The target was a lipoprotein from Cerasicoccus, possibly a single domain of it.

Target sequence: MRTLIFCTWIALVLSGCGSTQEHRARQYSEAYGLLSTETQQRLLTGGIQQGDSRQAVYIALGPPQVQSWIADIEIWEYNARPVPAETPFHDGTVEQFVTPSSGAWSPSWSNKSGYLSLEFDDGKLSLWNYEEDGYPLTMKPGQSIVLPNN

Starting minibinder sequence: MYKNFQSMLELIESRIPRLLRVVEALAAGGDDDESRELYDKARFFLQRNIDNYYRLARERAAQ

In silico complex, binder last:
Amino acid sequence: MRTLIFCTWIALVLSGCGSTQEHRARQYSEAYGLLSTETQQRLLTGGIQQGDSRQAVYIALGPPQVQSWIADIEIWEYNARPVPAETPFHDGTVEQFVTPSSGAWSPSWSNKSGYLSLEFDDGKLSLWNYEEDGYPLTMKPGQSIVLPNN
Amino acid sequence: MYKNFQSMLELIESRIPRLLRVVEALAAGGDDDESRELYDKARFFLQRNIDNYYRLARERAAQ
Repeated sequence: MRTLIFCTWIALVLSGCGSTQEHRARQYSEAYGLLSTETQQRLLTGGIQQGDSRQAVYIALGPPQVQSWIADIEIWEYNARPVPAETPFHDGTVEQFVTPSSGAWSPSWSNKSGYLSLEFDDGKLSLWNYEEDGYPLTMKPGQSIVLPNN
Repeated sequence: MYKNFQSMLELIESRIPRLLRVVEALAAGGDDDESRELYDKARFFLQRNIDNYYRLARERAAQ
């Protein structure tokens, strides 16, 4: 029984490896562990939602490329640029923002550019704006945004 | 927390005057690159909030 449980845990970890959300959740395991199971699962898929704390958003998306304040509004910005399909980049581009146009994995391989801005009030995510090739995706009440997982 | 159009519109209504005052203060500020960059960013987010307000108001009216 202990051996089967041990093998099950190892297999689950190995099956989930490669998720940057999983690594960041382990980095902040105490804060992550206090979240509901539903929230935990959403963050591991890269999904963010109004009301998420900075730590939750960090777990889902990683560090912003630009962090700033305008008045009492905290702003996080993420940019992704299209790259040649045959020349992969790992230059700090946030791959989670770029939706693969062909269904193949790789935000660095997308022929689309992406821009995501997040606005926090009192440390809680209040608004987000996502644009893909200059076309904004409309934010609605209660809507979460889920970026492609690597 | 923001579960309906009305609460989102109220949030944006409370922000726009604050953002506008920041933009106005920066417009009167210095001409160095840092000041201009901050001014441009404040204008960008002010416009984004205005656009979101009208978009959400139209979507609410269409329900």

All structures and binding effects described here were predicted rather than measured, and may be mistaken.

## Variant 1: M8, L11 and F45

Three swaps were made to the starting binder: M8->L, L11->I and F45->Q. The predicted outcome was a large decline in binding. Originally, M8 had rested against target M139 and P141, L11 against target S126 and L127, and F45 across target strand residues I70, I75, E77, S117 and E119. Polar glutamine may have covered the isoleucines poorly, but the variant could not be placed reliably and no swap was isolated. The starting design remained the current lead.

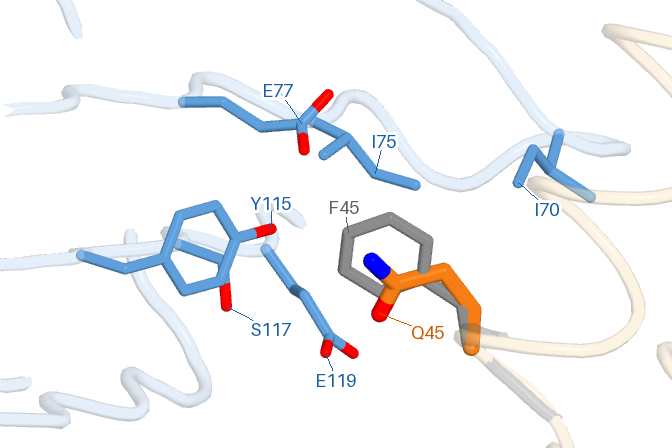
F45->Q, overlaid on the earlier pose near target I70, I75 and E119, with the old side chain gray, the new one orange and target residues blue. Here and below, any dashes link polar atoms that lie close in one sampled model; a bond that most other predictions lack is treated as absent in the text.

## Variant 2: Y2, N4, F5 and N52

The computed verdict on Y2->I, N4->I, F5->I and N52->Y was reduced binding. Near the binder's N-terminus, Y2 had met target Q50 and S126, and F5 target P141, whereas none of the isoleucines held a lasting contact. In helix 2, position 52 traded a hydrogen bond to target N129 for packing against target L127. The binder shifted and its M8 left target M139 and P141, suggesting a looser hold on that loop.

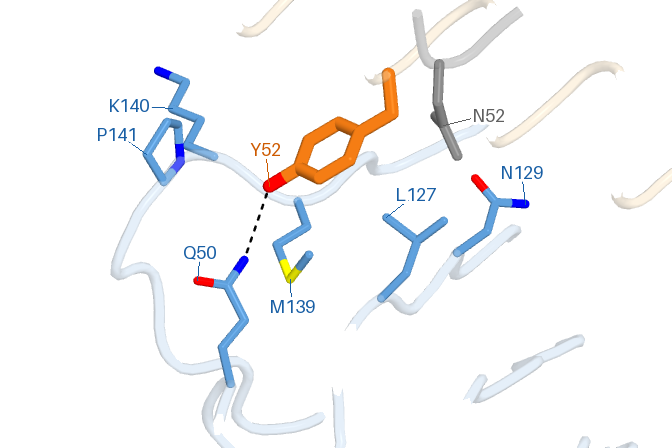
N52->Y, shown with target L127, N129, M139 and P141.

## Variant 3: N49

The single swap N49->W strengthened the predicted interaction. Asparagine in helix 2 had offered only a hydrogen bond to target E119. Tryptophan kept that bond while packing against target E119, L127, W128 and N129, so the gain probably came from combining a donor with a broad ring. The pose shifted, giving up some packing but adding a salt bridge from binder R18 to target D121 and contact between binder L38 and target I70. This variant became the current lead.

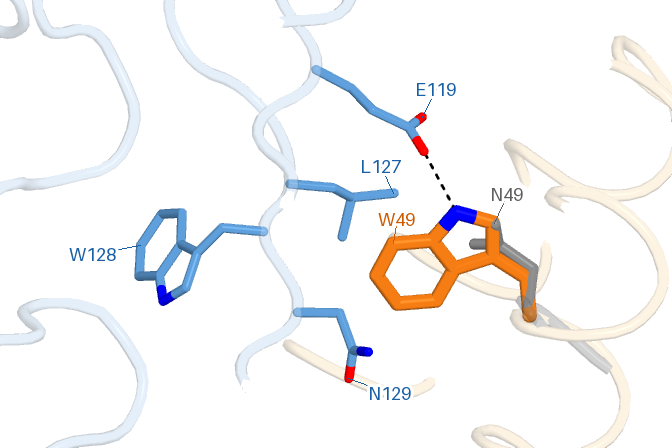
N49->W beside target E119, L127, W128 and N129, with the old binder overlaid on the new pose.

## Variant 4: R15, F44, L46 and Q47

The current lead received R15->M, F44->W, L46->I and Q47->N, and modelled binding fell steeply. R15 in helix 1 had formed salt bridges with target E119 and D121, hydrogen-bonded to S126 and lain against I73 and L127. The other three binder positions had contributed little direct contact. No credible bound arrangement emerged, plausibly because methionine offered length without the charge to match the two acids.

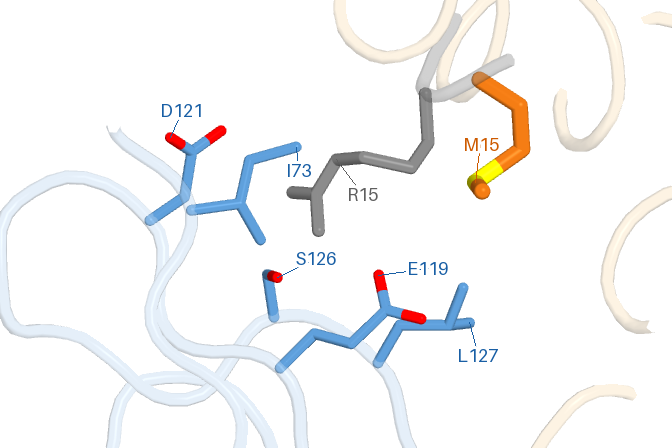
R15->M among target I73, E119, D121, S126 and L127.

## Variant 5: M8, L11, R15 and K41

For M8->Y, L11->F, R15->N and K41->M, the predicted verdict was greatly reduced binding. Binder R15's salt bridges disappeared, as did binder K41's bridge to target E77 and hydrogen bond to target S68. The binder adopted a different pose, with Y8 on target L127, F11 on target I73 and M41 on target I70, M139 and I145. The two positive charges may therefore have helped set its orientation.

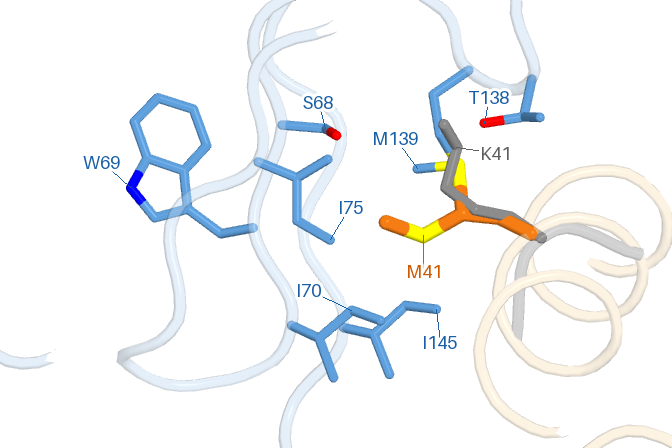
K41->M near target S68, I70, M139 and I145, with the old binder overlaid on the new pose.

## Variant 6: R15, R18, L46 and R55

Together, R15->L, R18->E, L46->H and R55->E severely weakened the computed interaction. Binder R15 and R18 had between them paired with target D72, E119 and D121, while binder L46 and R55 had no stable partners. Removing one charge and reversing the other probably made this acidic patch repulsive, although there was no dependable pose to inspect.

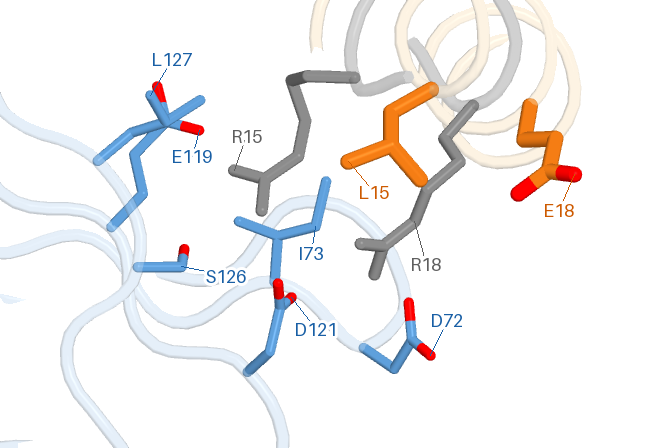
R15->L and R18->E, overlaid on the earlier pose near target D72, E119 and D121.

## Variant 7: R48

One swap was made, R48->Y, and the predicted outcome was a large decline. Arginine in helix 2 had packed against target N129 and formed a salt bridge with target E131. Tyrosine touched both without the charge pairing, and the binder shifted, separating its L38 from target I70 and its N52 from target N129. A rigid, bulky ring may have fitted poorly where a flexible chain had been accommodated.

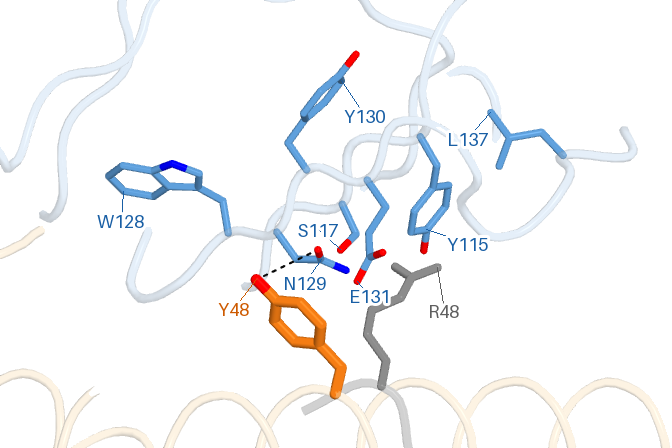
R48->Y beside target Y115, S117, N129 and E131.

## Variant 8: R15, F44 and I50

The verdict on R15->W, F44->Y and I50->L was much poorer predicted binding. Binder F44 had only grazed target Y115, and binder I50 had no regular contact, so suspicion fell again on position 15. Tryptophan could not reproduce arginine's salt bridges to target E119 and D121, and the variant's placement was left uncertain.

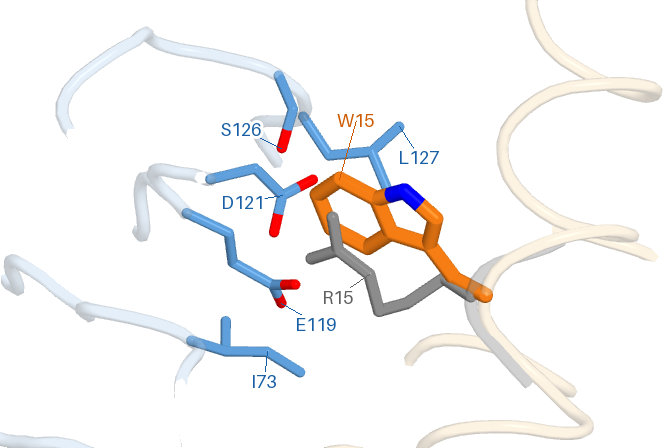
R15->W, overlaid on the earlier pose near target I73, E119 and D121.

## Variant 9: L20, V22 and L46

The combination of L20->A, V22->S and L46->E greatly weakened the modelled interaction. Of these binder residues, only V22 had consistently touched the target, at I70. That small contact hardly explained the absence of any reliable pose. The leucines may have supported packing between the binder's own helices, which alanine and glutamate could have disturbed.

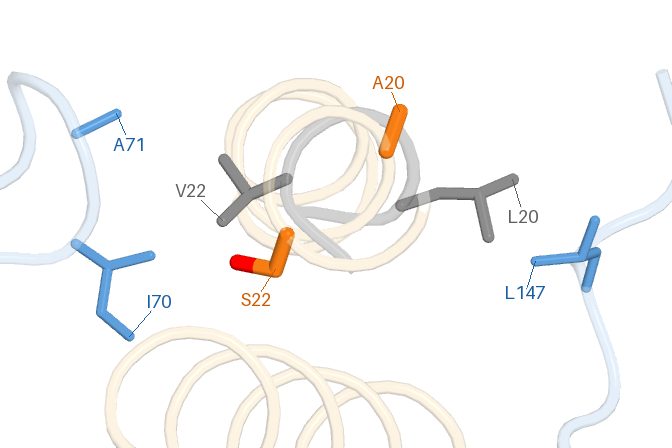
V22->S and L20->A, overlaid on the earlier pose with target I70, A71 and L147.

## Variant 10: R15, K41, F45 and L46

Four swaps were introduced: R15->S, K41->Y, F45->E and L46->K. Predicted binding dropped sharply. The binder lost the charges that had paired R15 and K41 with target acids, and the F45 ring that had covered target I70 and I75. Its new glutamate would also have faced target E77. Any of these changes could have accounted for the lack of a convincing complex.

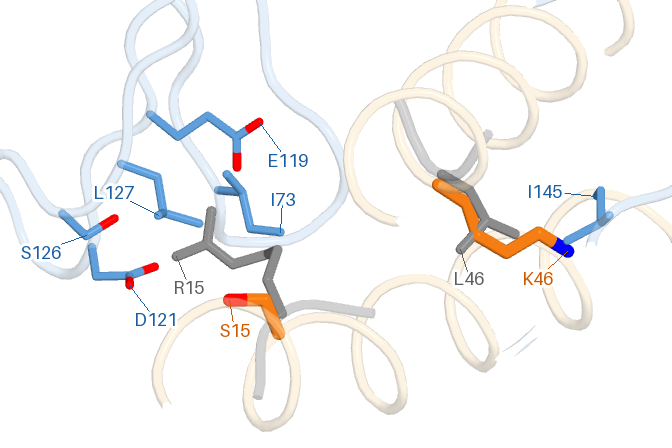
R15->S and L46->K, overlaid on the earlier pose with target E119, D121 and I145.

## Variant 11: F5, M8 and F44

The computed verdict on F5->Y, M8->L and F44->R was improved binding. Binder F5 and M8 had no longer held steady contacts in the current lead, but Y5 now met target P141 and L8 met target M139. Binder R44 found no consistent partner, while F45 regained contact with target E119. Renewed packing of helix 1 against nonpolar loop residues was a plausible cause, though no swap could be credited alone. All three were carried forward.

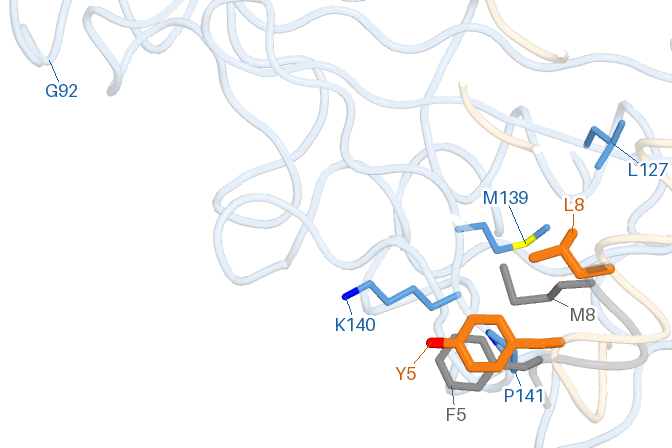
M8->L and F5->Y beside target M139, K140 and P141.

## Variant 12: N4, R18 and L19

The swaps N4->S, R18->M and L19->Q were predicted to weaken the interaction severely. Binder N4 had merely brushed target P141, but R18 had bridged target D72 and D121, and L19 had covered target I70 and I73. Losing a charge and a hydrophobic contact side by side in helix 1 probably explained why no well-defined pose remained.

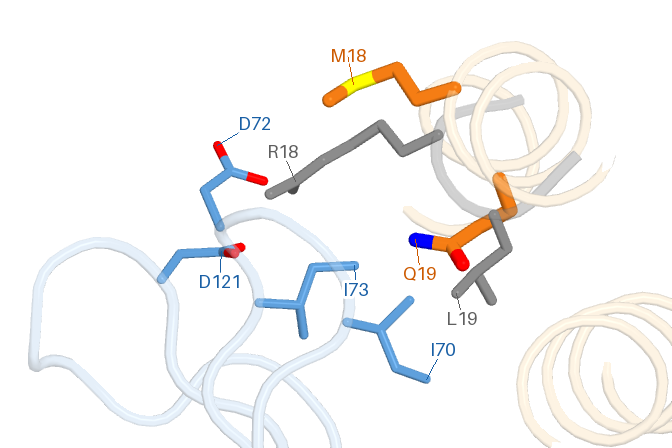
R18->M and L19->Q, overlaid on the earlier pose near target I70, D72, I73 and D121.

## Variant 13: Y2, N4, R48 and L56

The binder was altered by Y2->A, N4->T, R48->M and L56->T, and the predicted outcome was an improvement. A2 lost tyrosine's contacts but kept a backbone hydrogen bond with target G142 and added one to target Q50. Binder M1 also reached target Q50, and binder L8 extended onto target K140 and P141. Both threonines stayed marginal.

Binder M48 retained packing against target N129 while giving up arginine's contacts with target Y115, S117 and E131, so that salt bridge appeared dispensable here. Closer seating of the N-terminus may have outweighed these losses. The variant became the current lead.

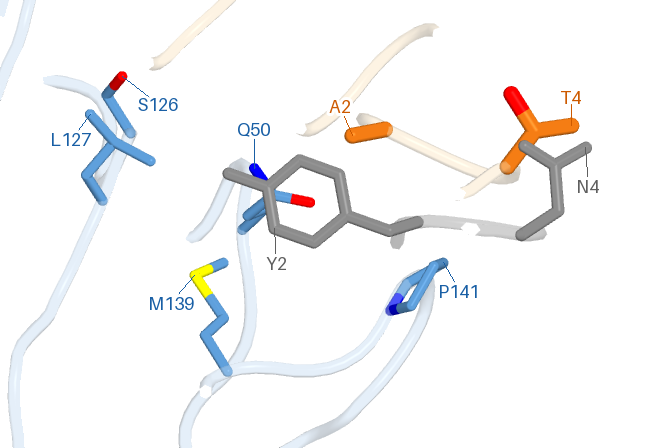
Y2->A and N4->T near target Q50, S126, M139 and P141.

## Variant 14: Y5, I12 and W49

For Y5->F, I12->W and W49->Q, the modelled verdict was far weaker binding. Binder Q49 preserved the hydrogen bond to target E119 but lost the packing against target E119, L127 and W128, supporting the inference that the ring mattered. Although binder W12 reached target L127, F5 let go of target P141, and the binder shifted its N-terminus away from target Q49 and Q50.

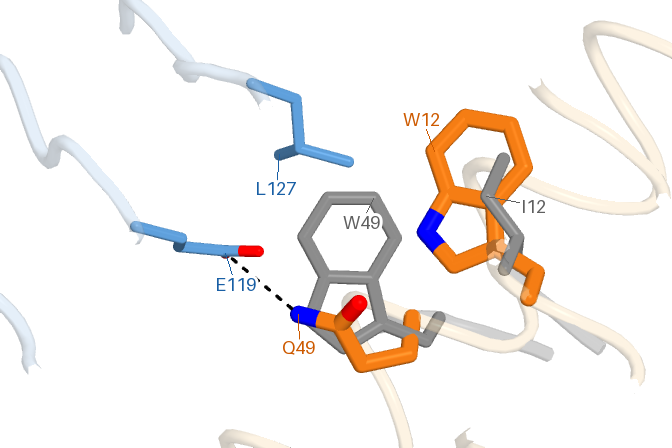
W49->Q and I12->W near target E119 and L127, with the old binder overlaid on the new pose.

## Variant 15: K3, L19 and E59

Combining K3->E, L19->K and E59->Q greatly weakened the predicted interaction. Binder K19 gained a salt bridge to target E119 at the expense of leucine's packing against target I70 and I73. Binder Q59 lost glutamate's bridge to target K140 and only skimmed target T138, while position 3 stayed peripheral. The new charge pair apparently could not offset these losses.

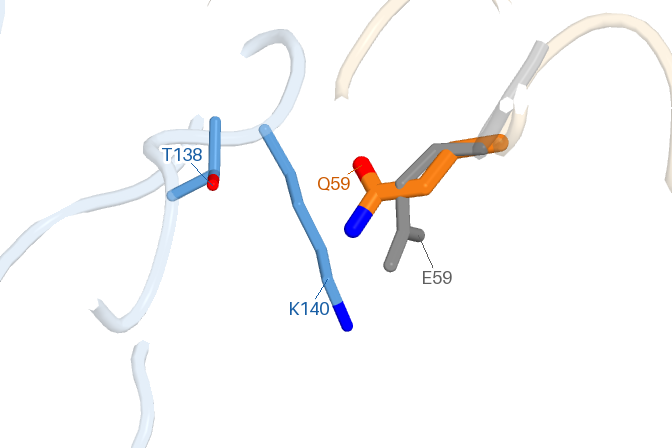
E59->Q beside target T138 and K140.

## Variant 16: F45

A single hydroxyl was added through F45->Y, and the computed outcome was a large decline. Tyrosine still lay on target I70 and I75 and now hydrogen-bonded to target E119, but no longer packed against S117 or E119. Binder R44 also lost the salt bridge to target E77 that it had acquired in the current lead. The cost of fitting and desolvating the hydroxyl may have exceeded the value of its bond.

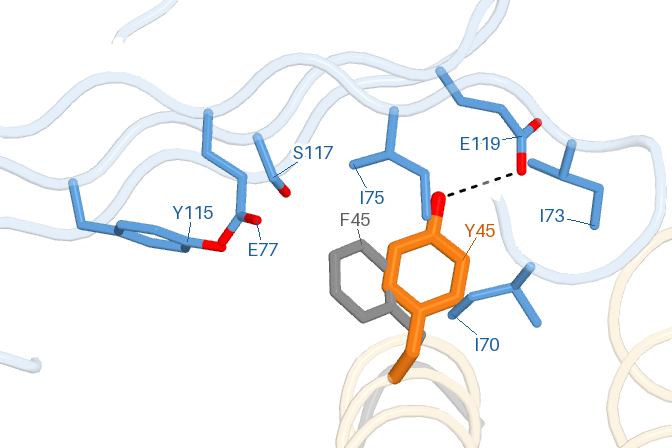
F45->Y among target I70, I75, E77, S117 and E119.

## Variant 17: Y5, L19, R44 and R55

The predicted verdict on Y5->E, L19->Y, R44->Q and R55->E was reduced binding. Binder Y19 kept contact with target I70 and I73 and added a hydrogen bond to target E119. However, position 5 lost target P141, position 44 lost target E77 and Y115, and position 55 lost target P136. These losses, with the N-terminus leaving target Q49 and Q50, seemed likelier causes than the tyrosine. The current lead was retained.

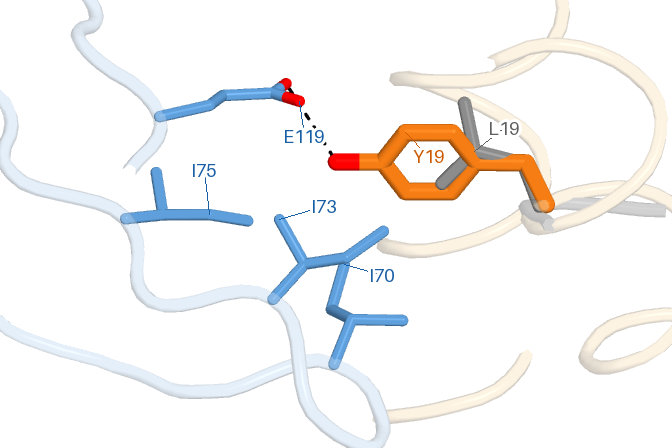
L19->Y near target I70, I73, I75 and E119, with the old binder overlaid on the new pose.

## The resulting design and the target's preferences

Variant 13 was the best design overall, with far better predicted binding than the start. It carried Y2->A, N4->T, F5->Y, M8->L, F44->R, R48->M, N49->W and L56->T.

Final sequence: MAKTYQSLLELIESRIPRLLRVVEALAAGGDDDESRELYDKARRFLQMWIDNYYRTARERAAQ

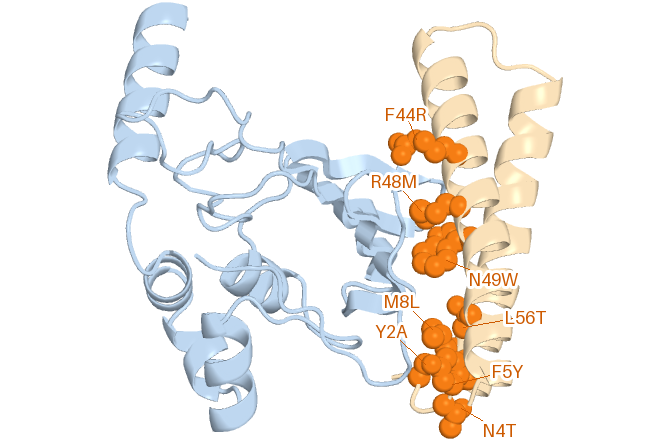
The final complex, with the target pale blue, the binder pale orange and side chains differing from the start as orange spheres.

The predictions favored hydrophobic cover for the target's strands, bordered by positive charges. Single swaps gave the clearest evidence: tryptophan at binder position 49, spanning target E119, L127 and W128, and phenylalanine rather than tyrosine at 45, over target I70 and I75. Position 48 accommodated flexible arginine or methionine, but tyrosine fared badly.

Grouped swaps suggested, less directly, keeping binder R15 and R18 against target D72, E119 and D121, binder K41 near target E77, and nonpolar binder L19 and V22 on target I70. They also favored binder Y5 and L8 along the target loop from M139 to P141. The changes to avoid were removing positive charge opposite the D72, E119 and D121 patch, and trading hydrophobic packing for polar side chains, even when these offered a new hydrogen bond or salt bridge.